Target, a putative monooxygenase from Marinomonas spartinae (possibly one domain of it): MTSELVLVANITAHSGKGEELKKALEALLKPTRAEDGCLQYDLHQSNTNPDGFVYFERWANRDVWLEHMKTDHIKTFLEVTKTIIAQFDVTELHKIG

Starting binder, a nanobody (VHH), with both chains numbered sequentially as shown: QVQLVESGGGSVQAGGSLRLSCAASGSIDVFSIYGWFRQAPGKEREGVAALRGNGGRTYYADSVKGRFTVSLDNAKNTVYLQMNSLKPEDTALYYCAALHFWSTRPLDVDLYIYWGQGTQVTVSA

Here is the predicted structure of the unmutated complex.
């Protein structure tokens, strides 16, 4: 039995490219939220690093999230940001409280 | 498009060494991790070793720790797997893989979306 997947995606642009990254990240919001099994997909910008961003995400299960990573909008995102993103870290979680 | 091409496989006697290479081409600037995986006959594909794309942190399956070393040559966009003290149990088809984000589970086969074709390693007793 699979359970909800919670994750944090930490994405940082190369110095000074934060606005380009922000636009690309914002473009993912609508198509991602429309995916079956996307329960929450919230974009945040760091209060101290204008080039740093965080998605807080909840998915119905891990398989749904793995399918999300294969969508055309994710592939397009990776292509348009290939010279913009400096760091992209994902931490998989489950809720305990 | 991203392409990963493995080479360096072959046959070797137990106790021997082989060095696998994986040449990456295409949009590799965004890769956060490179992984080596293997699949023995009748078994599922399993993680062997992984290396963070900035050349820092490495990860190894327990079965190969101390015998295998993963490394990256950024200038050639090539990742290597040095395999020493080979055992018949290491016989498998070895795959190079890449992931565009760093994960706390770097040997999880299900995370990787870029894969090479595989190179055969055969270790005789």
């Amino acid at each position: 039995m699979t359970s909800e997947l919670v994750l944090v995606a930490n994405i940082t642009a190369h110095s000074g490219k934060g606005e380009e990254l922000k636009k690309a990240l914002e473009a993912l919001l609508k198509p991602t939220r429309a995916e079956d099994g996307c329960l929450q997909y919230d974009l945040h910008q760091s209060n101290t690093n204008p080039d740093g961003f965080v998605y807080f995400e909840r998915w119905a299960n891990r398989d749904v999230w793995l399918e999300h990573m294969k969508t055309d909008h994710i592939k397009t995102f990776l292509e348009v940001t290939k010279t913009i993103i400096a760091q992209f870290d994902v931490t998989e979680l489950h809720k305990i409280g | 498009q991203v392409q990963l091409v493995e080479s360096g496989g072959g046959s070797v006697q137990a106790g021997g060494s082989l060095r696998l290479s994986c040449a990456a081409s295409g949009s590799i600037d965004v890769f956060s991790i490179y992984g080596w995986f293997r699949q023995a006959p009748g078994k599922e594909r399993e993680g062997v070793a992984a290396l963070r794309g900035n050349g820092g942190r490495t990860y190894y399956a327990d079965s190969v720790k101390g015998r295998f070393t993963v490394s990256l040559d950024n200038a050639k966009n090539t990742v290597y797997l040095q395999m020493n003290s080979l055992k018949p149990e290491d016989t498998a088809l070895y795959y190079c893989a890449a992931l565009h984000f760093w994960s706390t589970r770097p040997l999880d086969v299900d995370l990787y979306i870029y894969w090479g074709q595989g190179t055969q390693v055969t270790v005789s007793a």

Structures and binding outcomes alike were computed, by scoring interfaces that a model had generated; nothing was measured, and whether any of these designs really binds is unknown.

Round 1. Binder with S27G/F101I/D110N: a weaker predicted hit than the baseline, which therefore stood. In the binder's CDR1, Ser27 had hydrogen-bonded to the target's Lys82. In CDR3, Phe101 had lain against the target's Trp65, Met69, Phe88 and Val90, while Asp110 sat loosely near Arg62 and Leu66. The model could not place the changed binder reliably, so its new contacts were unreadable. Ile offers no aromatic ring to that greasy group, which may have contributed, but the three replacements were not separated.

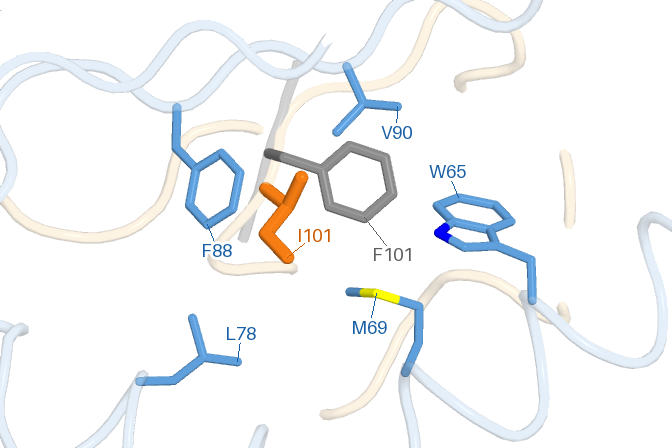
Close-up of F101I, old side chain in gray and new one in orange, with the target's Trp65, Met69, Leu78, Phe88 and Val90 in blue. In every panel, a dashed line is a polar contact in that particular model; the text follows the consensus of the predictions, so the two can differ.

Round 2. With H100F/W102F/I113R, this binder was predicted to grip the target better, and it became the baseline. All three positions are in CDR3. Phe100 kept the contacts His100 had made with the target's Met69, Leu78 and Phe88. Phe102 kept Trp102's backbone hydrogen bonds to Phe88 and Val90 and its packing against Asp89. Ile113 had touched nothing steadily; Arg113's side chain hydrogen-bonded to the backbone of Met69. Phe is greasier than His and probably suited its hydrophobic neighbors better, though the gain belonged to the set.

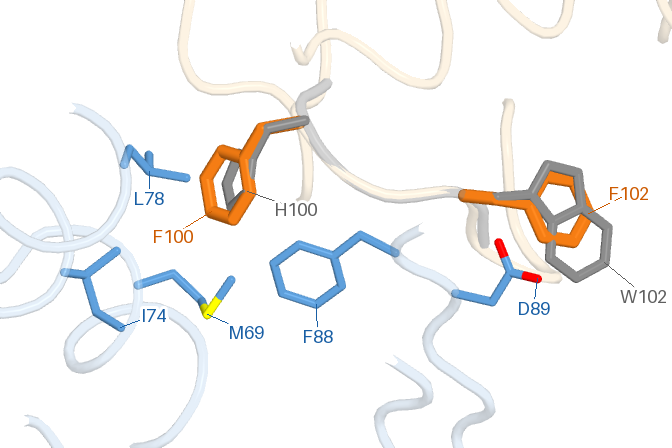
Close-up of H100F and W102F, with the target's Met69, Ile74, Leu78, Phe88 and Asp89.

Round 3. Comment attached to D29N/V30A/S32F: seemed to help predicted binding, and by a large margin. The set was carried forward. These are CDR1 positions, and the contacts did not account for the jump. Residue 29 stayed only loosely near the target's Lys82, as Asp and then as Asn, while residues 30 and 32 had no steady target contact before or after. Giving up a negative charge near a Lys would not be an obvious gain, so the cause stayed open.

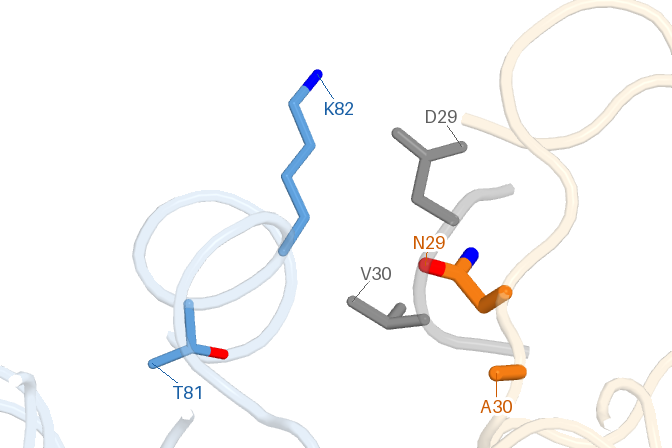
Close-up of D29N and V30A, with the target's Thr81 and Lys82.

Round 4. Relative to the baseline, D108Q/D110W seemed to strongly disfavor predicted complex formation with the target, and the baseline stayed. In CDR3, Asp108 had formed a salt bridge with the target's Arg62, and Asp110 had packed on Leu66. No dependable placement came back for the new side chains. Gln carries no charge, so it could not have replaced the salt bridge, a likely part of the loss; Trp110's share could not be told apart.

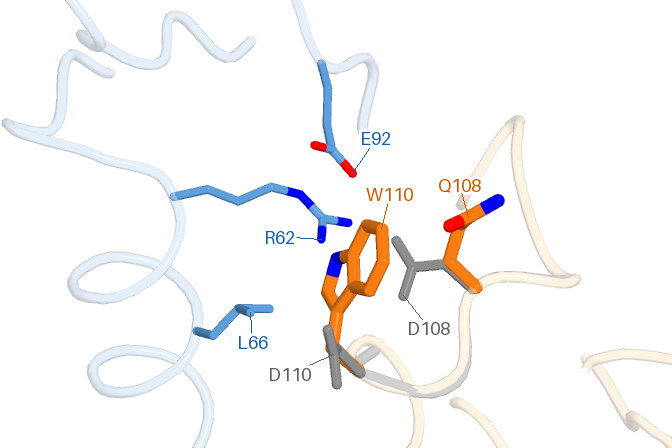
Close-up of D110W and D108Q, laid onto the earlier design's pose, with the target's Arg62, Leu66 and Glu92.

Round 5. To sum up R105S/R113T in a word, it was better, as a prediction, and the pair joined the baseline. In CDR3, Arg105 had paired with the target's Glu92 but also sat close to the like-charged Arg62; Ser105 made no steady contact. Arg113 gave up its hydrogen bond to the backbone of Met69, and Thr113 only skirted Met69, Lys70 and Lys75. Asp110 also lost its packing on Leu66. With fewer contacts yet a better result, relief from positive charges near one another was a plausible reason.

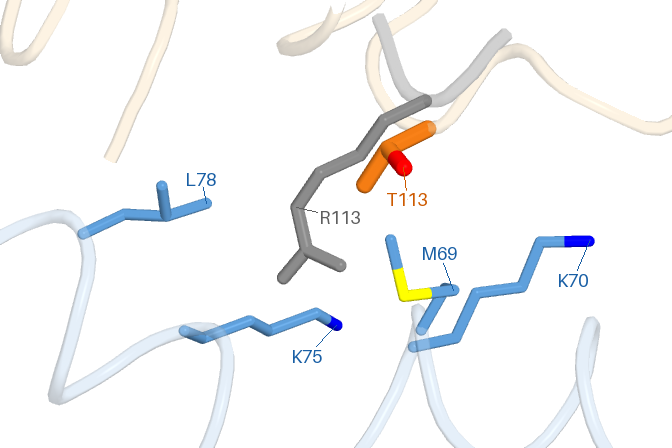
Close-up of R113T, with the target's Met69, Lys70, Lys75 and Leu78.

Round 6. Binder with F31W/Y112D/Y114V: a much weaker predicted hit than the baseline, so nothing was carried forward. Phe31, in CDR1, had packed against the target's Ile85, Ala86, Gln87 and Phe88. In CDR3, Tyr112 had hovered near Lys70 and Tyr114 near Leu78. The changed binder had no pose that could be trusted. Trp is bulkier than Phe and may have fitted less well at 31, but the contacts could not settle which replacement did the harm.

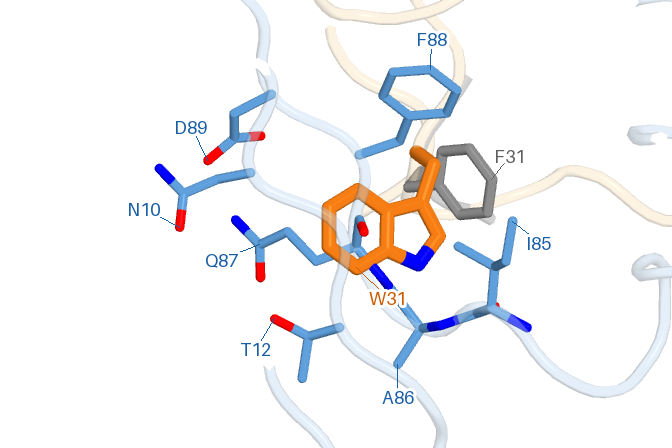
Close-up of F31W, laid onto the earlier design's pose, with the target's Asn10, Thr12, Ile85, Ala86, Gln87, Phe88 and Asp89.

Round 7. With T104E, this binder was predicted to grip the target better, and the replacement was kept. Being alone, it could take the credit. Thr104, in CDR3, had no steady target contact; Glu104 came loosely near the target's Val90, Thr91 and Glu92. A negative charge near Glu92 should not help by itself, so the contacts left the gain unexplained.

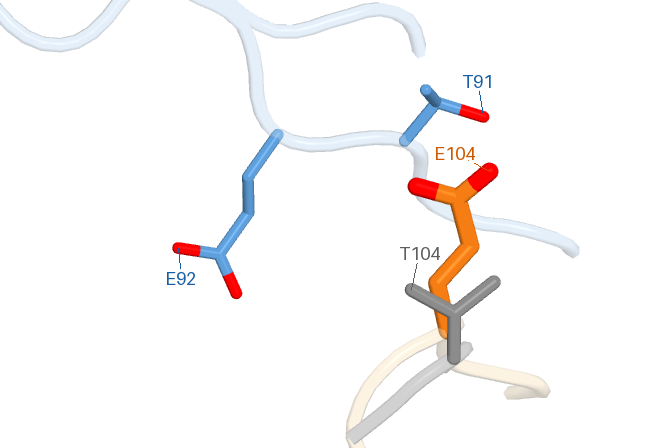
Close-up of T104E, with the target's Thr91 and Glu92.

Round 8. Comment attached to G53T/D110E/T113R: seemed to hurt predicted binding, and the baseline held. Residue 53, in CDR2, touched nothing steadily either way. In CDR3, Glu110 gained a salt bridge with the target's Arg62 and packed on Leu66, but sat near the like-charged Asp63, and Arg113 came near Lys70. Elsewhere, Phe32 gained packing on Ala86, Gln87 and Phe88, while Phe31 lost Ile85 and Gln87, and Gln1 lost its backbone hydrogen bond to Glu79. Like charges drawn close may have outweighed the new salt bridge.

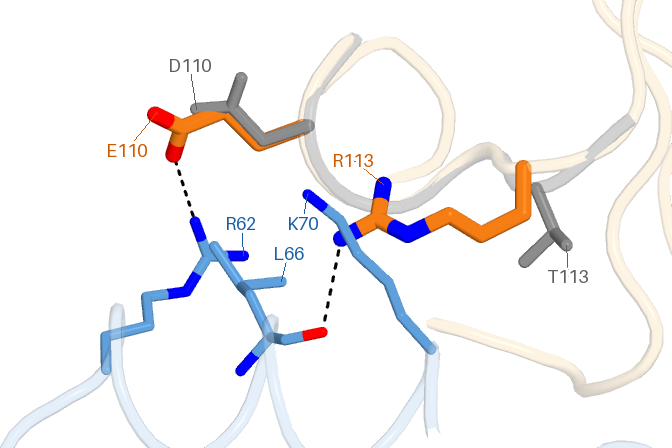
Close-up of D110E and T113R, with the target's Arg62, Leu66 and Lys70.

Round 9. Relative to the baseline, N54S/D110E/T113R seemed to disfavor predicted complex formation with the target, and it was not adopted. Residue 54, in CDR2, made no steady contact as Asn or Ser. Glu110 again paired with the target's Arg62, close to Asp63, and packed on Leu66. Arg113's side chain hydrogen-bonded to the backbone of Met69 and Lys70 and packed on Lys70. Arg52 gained a salt bridge with Asp89; Gln1 lost its bond to Glu79. The same crowding of like charges could explain why added contacts did not pay.

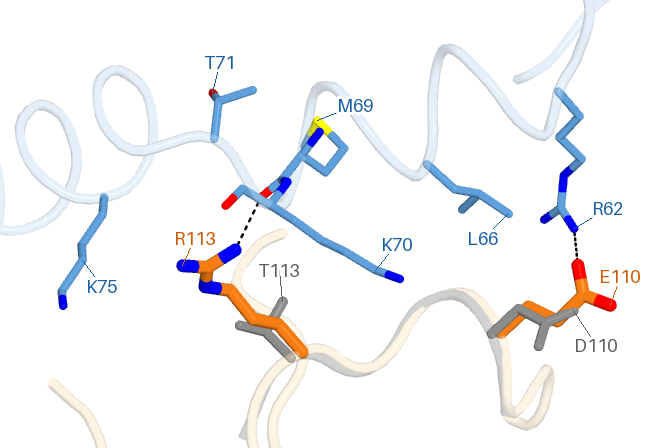
Close-up of T113R and D110E, with the target's Arg62, Leu66, Met69, Lys70, Thr71 and Lys75.

Round 10. To sum up F31I/F101L/F102T in a word, it was worse, and by a wide predicted margin; the baseline remained. Ile31 packed on the target's Ile85 and Ala86 but lost Gln87 and Phe88. Leu101 kept Phe88 and Val90 but lost Trp65 and Met69. Thr102 kept the backbone hydrogen bonds to Phe88 and Val90 and added one to Asp89. Three aromatic rings had gone from a largely hydrophobic surface, the likeliest reason for the drop.

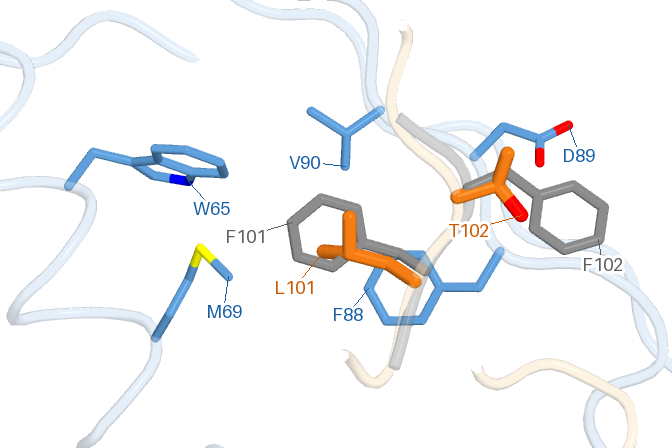
Close-up of F102T and F101L, with the target's Trp65, Met69, Phe88, Asp89 and Val90.

Round 11. Binder with F100M/L111I/Y114S: a much weaker predicted hit than the baseline, which was left unchanged. In CDR3, Phe100 had packed on the target's Met69, Ile74, Leu78 and Phe88; Met100 held only Leu78. Leu111 had packed on Trp65, whereas Ile111 was merely near it, Arg62, Leu66 and Glu92. Ser114 lost Tyr114's light touch on Leu78. The shared loss of hydrophobic packing probably mattered, without showing which position cost most.

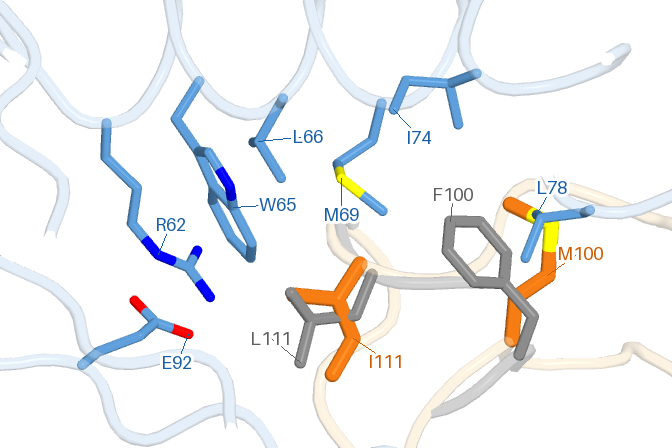
Close-up of F100M and L111I, with the target's Arg62, Trp65, Leu66, Met69, Ile74, Leu78 and Glu92.

Round 12. With F31L/F100Q/P106V, this binder was predicted to grip the target far worse, and the baseline stood. Leu31 still packed on the target's Ile85, Gln87 and Phe88, and residue 106, in CDR3, had no steady contact before or after. Gln100, however, kept only Leu78. Arg52 gained a salt bridge with Asp89, and Gln1 lost its bond to Glu79. A polar Gln among greasy side chains was the likeliest problem.

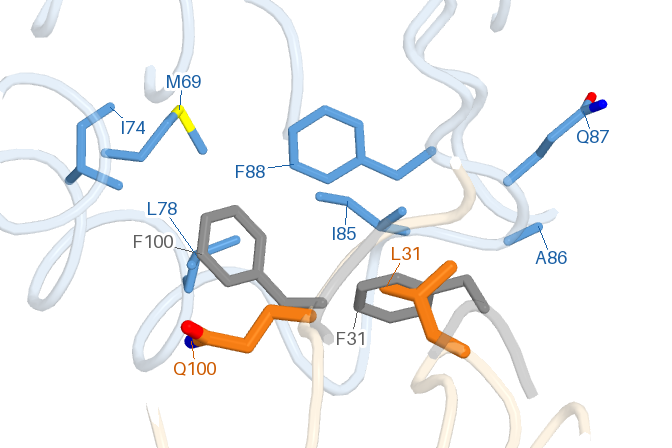
Close-up of F31L and F100Q, with the target's Met69, Ile74, Leu78, Ile85, Ala86, Gln87 and Phe88.

Round 13. Comment attached to F31V/D110S/Y114N: seemed to hurt predicted binding, and the set was dropped. Val31 lost all steady contact with the target, as did Asn114. Ser110 gained a hydrogen bond to Arg62. Ala30 now packed on Lys82 and Phe32 on Ile85 and Ala86, but Phe100 lost Met69 and Phe88. Val is much smaller than Phe, which may be why residue 31 no longer reached its partners.

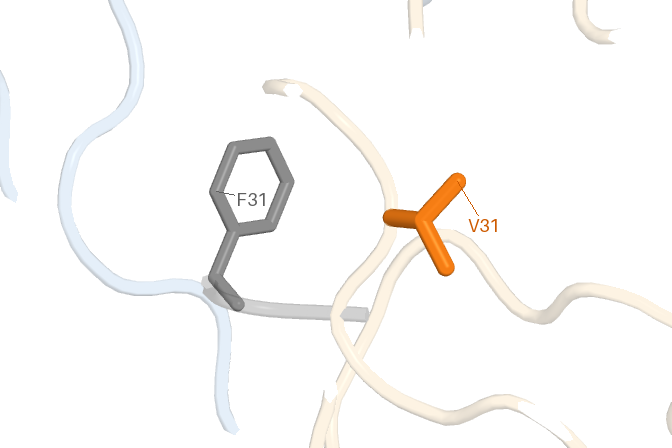
Close-up of F31V, with the old binder laid onto the new pose and no target residue close enough to be drawn.

Round 14. Relative to the baseline, F100E seemed to strongly disfavor predicted complex formation with the target, and the baseline was kept. Here the replacement stood alone. Glu100 kept only Leu78, losing the target's Met69, Ile74 and Phe88, and Phe31 lost Gln87. Ser27 gained a hydrogen bond to Glu79 and Arg52 a salt bridge with Asp89, without rescuing the prediction. A charged side chain is poorly suited to so hydrophobic a spot.

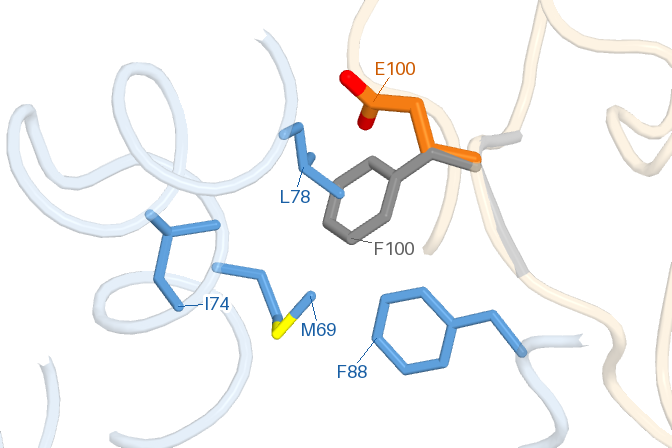
Close-up of F100E, with the target's Met69, Ile74, Leu78 and Phe88.

Round 15. To sum up F100M/E104S in a word, it was worse, as a prediction, and the baseline stayed. Met100 kept the target's Met69 and Leu78 but lost Ile74 and Phe88. Ser104 had no steady contact, where Glu104 had been near Val90, Thr91 and Glu92. Phe31 gained packing on Leu78. Met is hydrophobic but not aromatic, perhaps a partial substitute at best; the change at 104 may also have contributed.

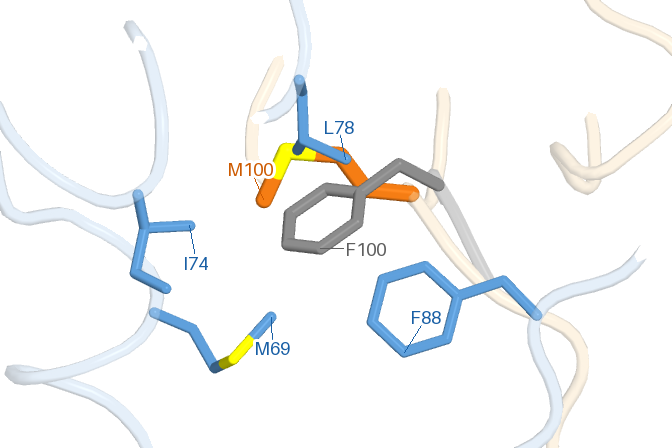
Close-up of F100M, with the target's Met69, Ile74, Leu78 and Phe88.

Round 16. Binder with F31L/F100Q/E104T: a much weaker predicted hit than the baseline, and it was set aside. Leu31 packed on the target's Ile85 and Ala86, losing Gln87 and Phe88. Gln100 again held only Leu78, and Thr104 was loosely near Val90 alone. Gln1 lost its bond to Glu79. Polar Gln in the hydrophobic spot was again a likely cause, though not an isolated one.

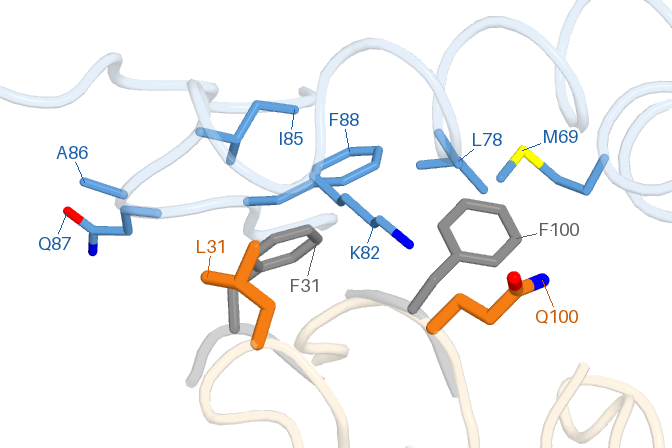
Close-up of F31L and F100Q, with the target's Met69, Leu78, Lys82, Ile85, Ala86, Gln87 and Phe88.

The best design overall was the baseline set in round 7, predicted to be far better than the starting binder: QVQLVESGGGSVQAGGSLRLSCAASGSINAFFIYGWFRQAPGKEREGVAALRGNGGRTYYADSVKGRFTVSLDNAKNTVYLQMNSLKPEDTALYYCAALFFFSESPLDVDLYTYWGQGTQVTVSA

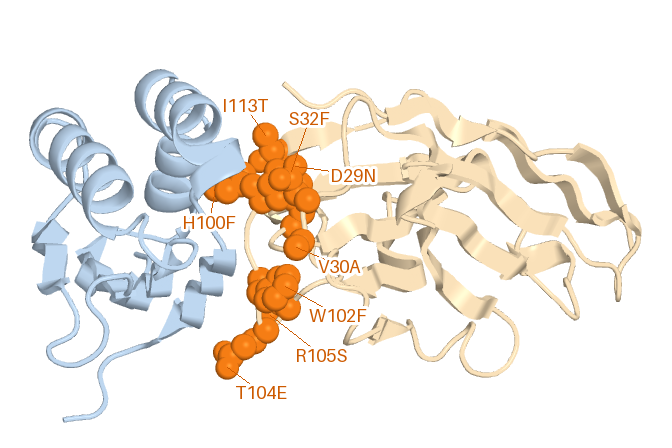
The whole final complex, target in pale blue and binder in pale orange, with the side chains that differ from the start as orange spheres.

Taken together, the predictions favor a binder that covers this target's hydrophobic surface with aromatic side chains. Position 100 gave the clearest lesson: Phe suited the group formed by Met69, Ile74, Leu78 and Phe88, Glu alone was far worse, and every set bringing in Met or Gln also lost. Phe was favored at 101, against Trp65, Met69, Phe88 and Val90, and at 31, beside Ile85, Gln87 and Phe88, although replacements there were only tried in company. At 102, the backbone bonds to Phe88 and Val90 persisted through every readable change, so the side chain looked freer, but Phe was in the best design.

Around that core, the predictions favor keeping Asp108 for its salt bridge with Arg62 and Leu111 for its packing on Trp65, each with the doubt that comes from grouped replacements. Glu104 helped on its own, for reasons the contacts did not show, and the CDR1 set Asn29, Ala30 and Phe32 helped greatly as a group, equally unexplained. What to avoid is a polar or charged side chain at 100, the loss of aromatic rings at 31 and 101, and, more tentatively, Arg at 113 near Lys70 and Lys75: it came in with a winning set, but a later gain accompanied its removal, and both sets that restored it alongside Glu110 lost.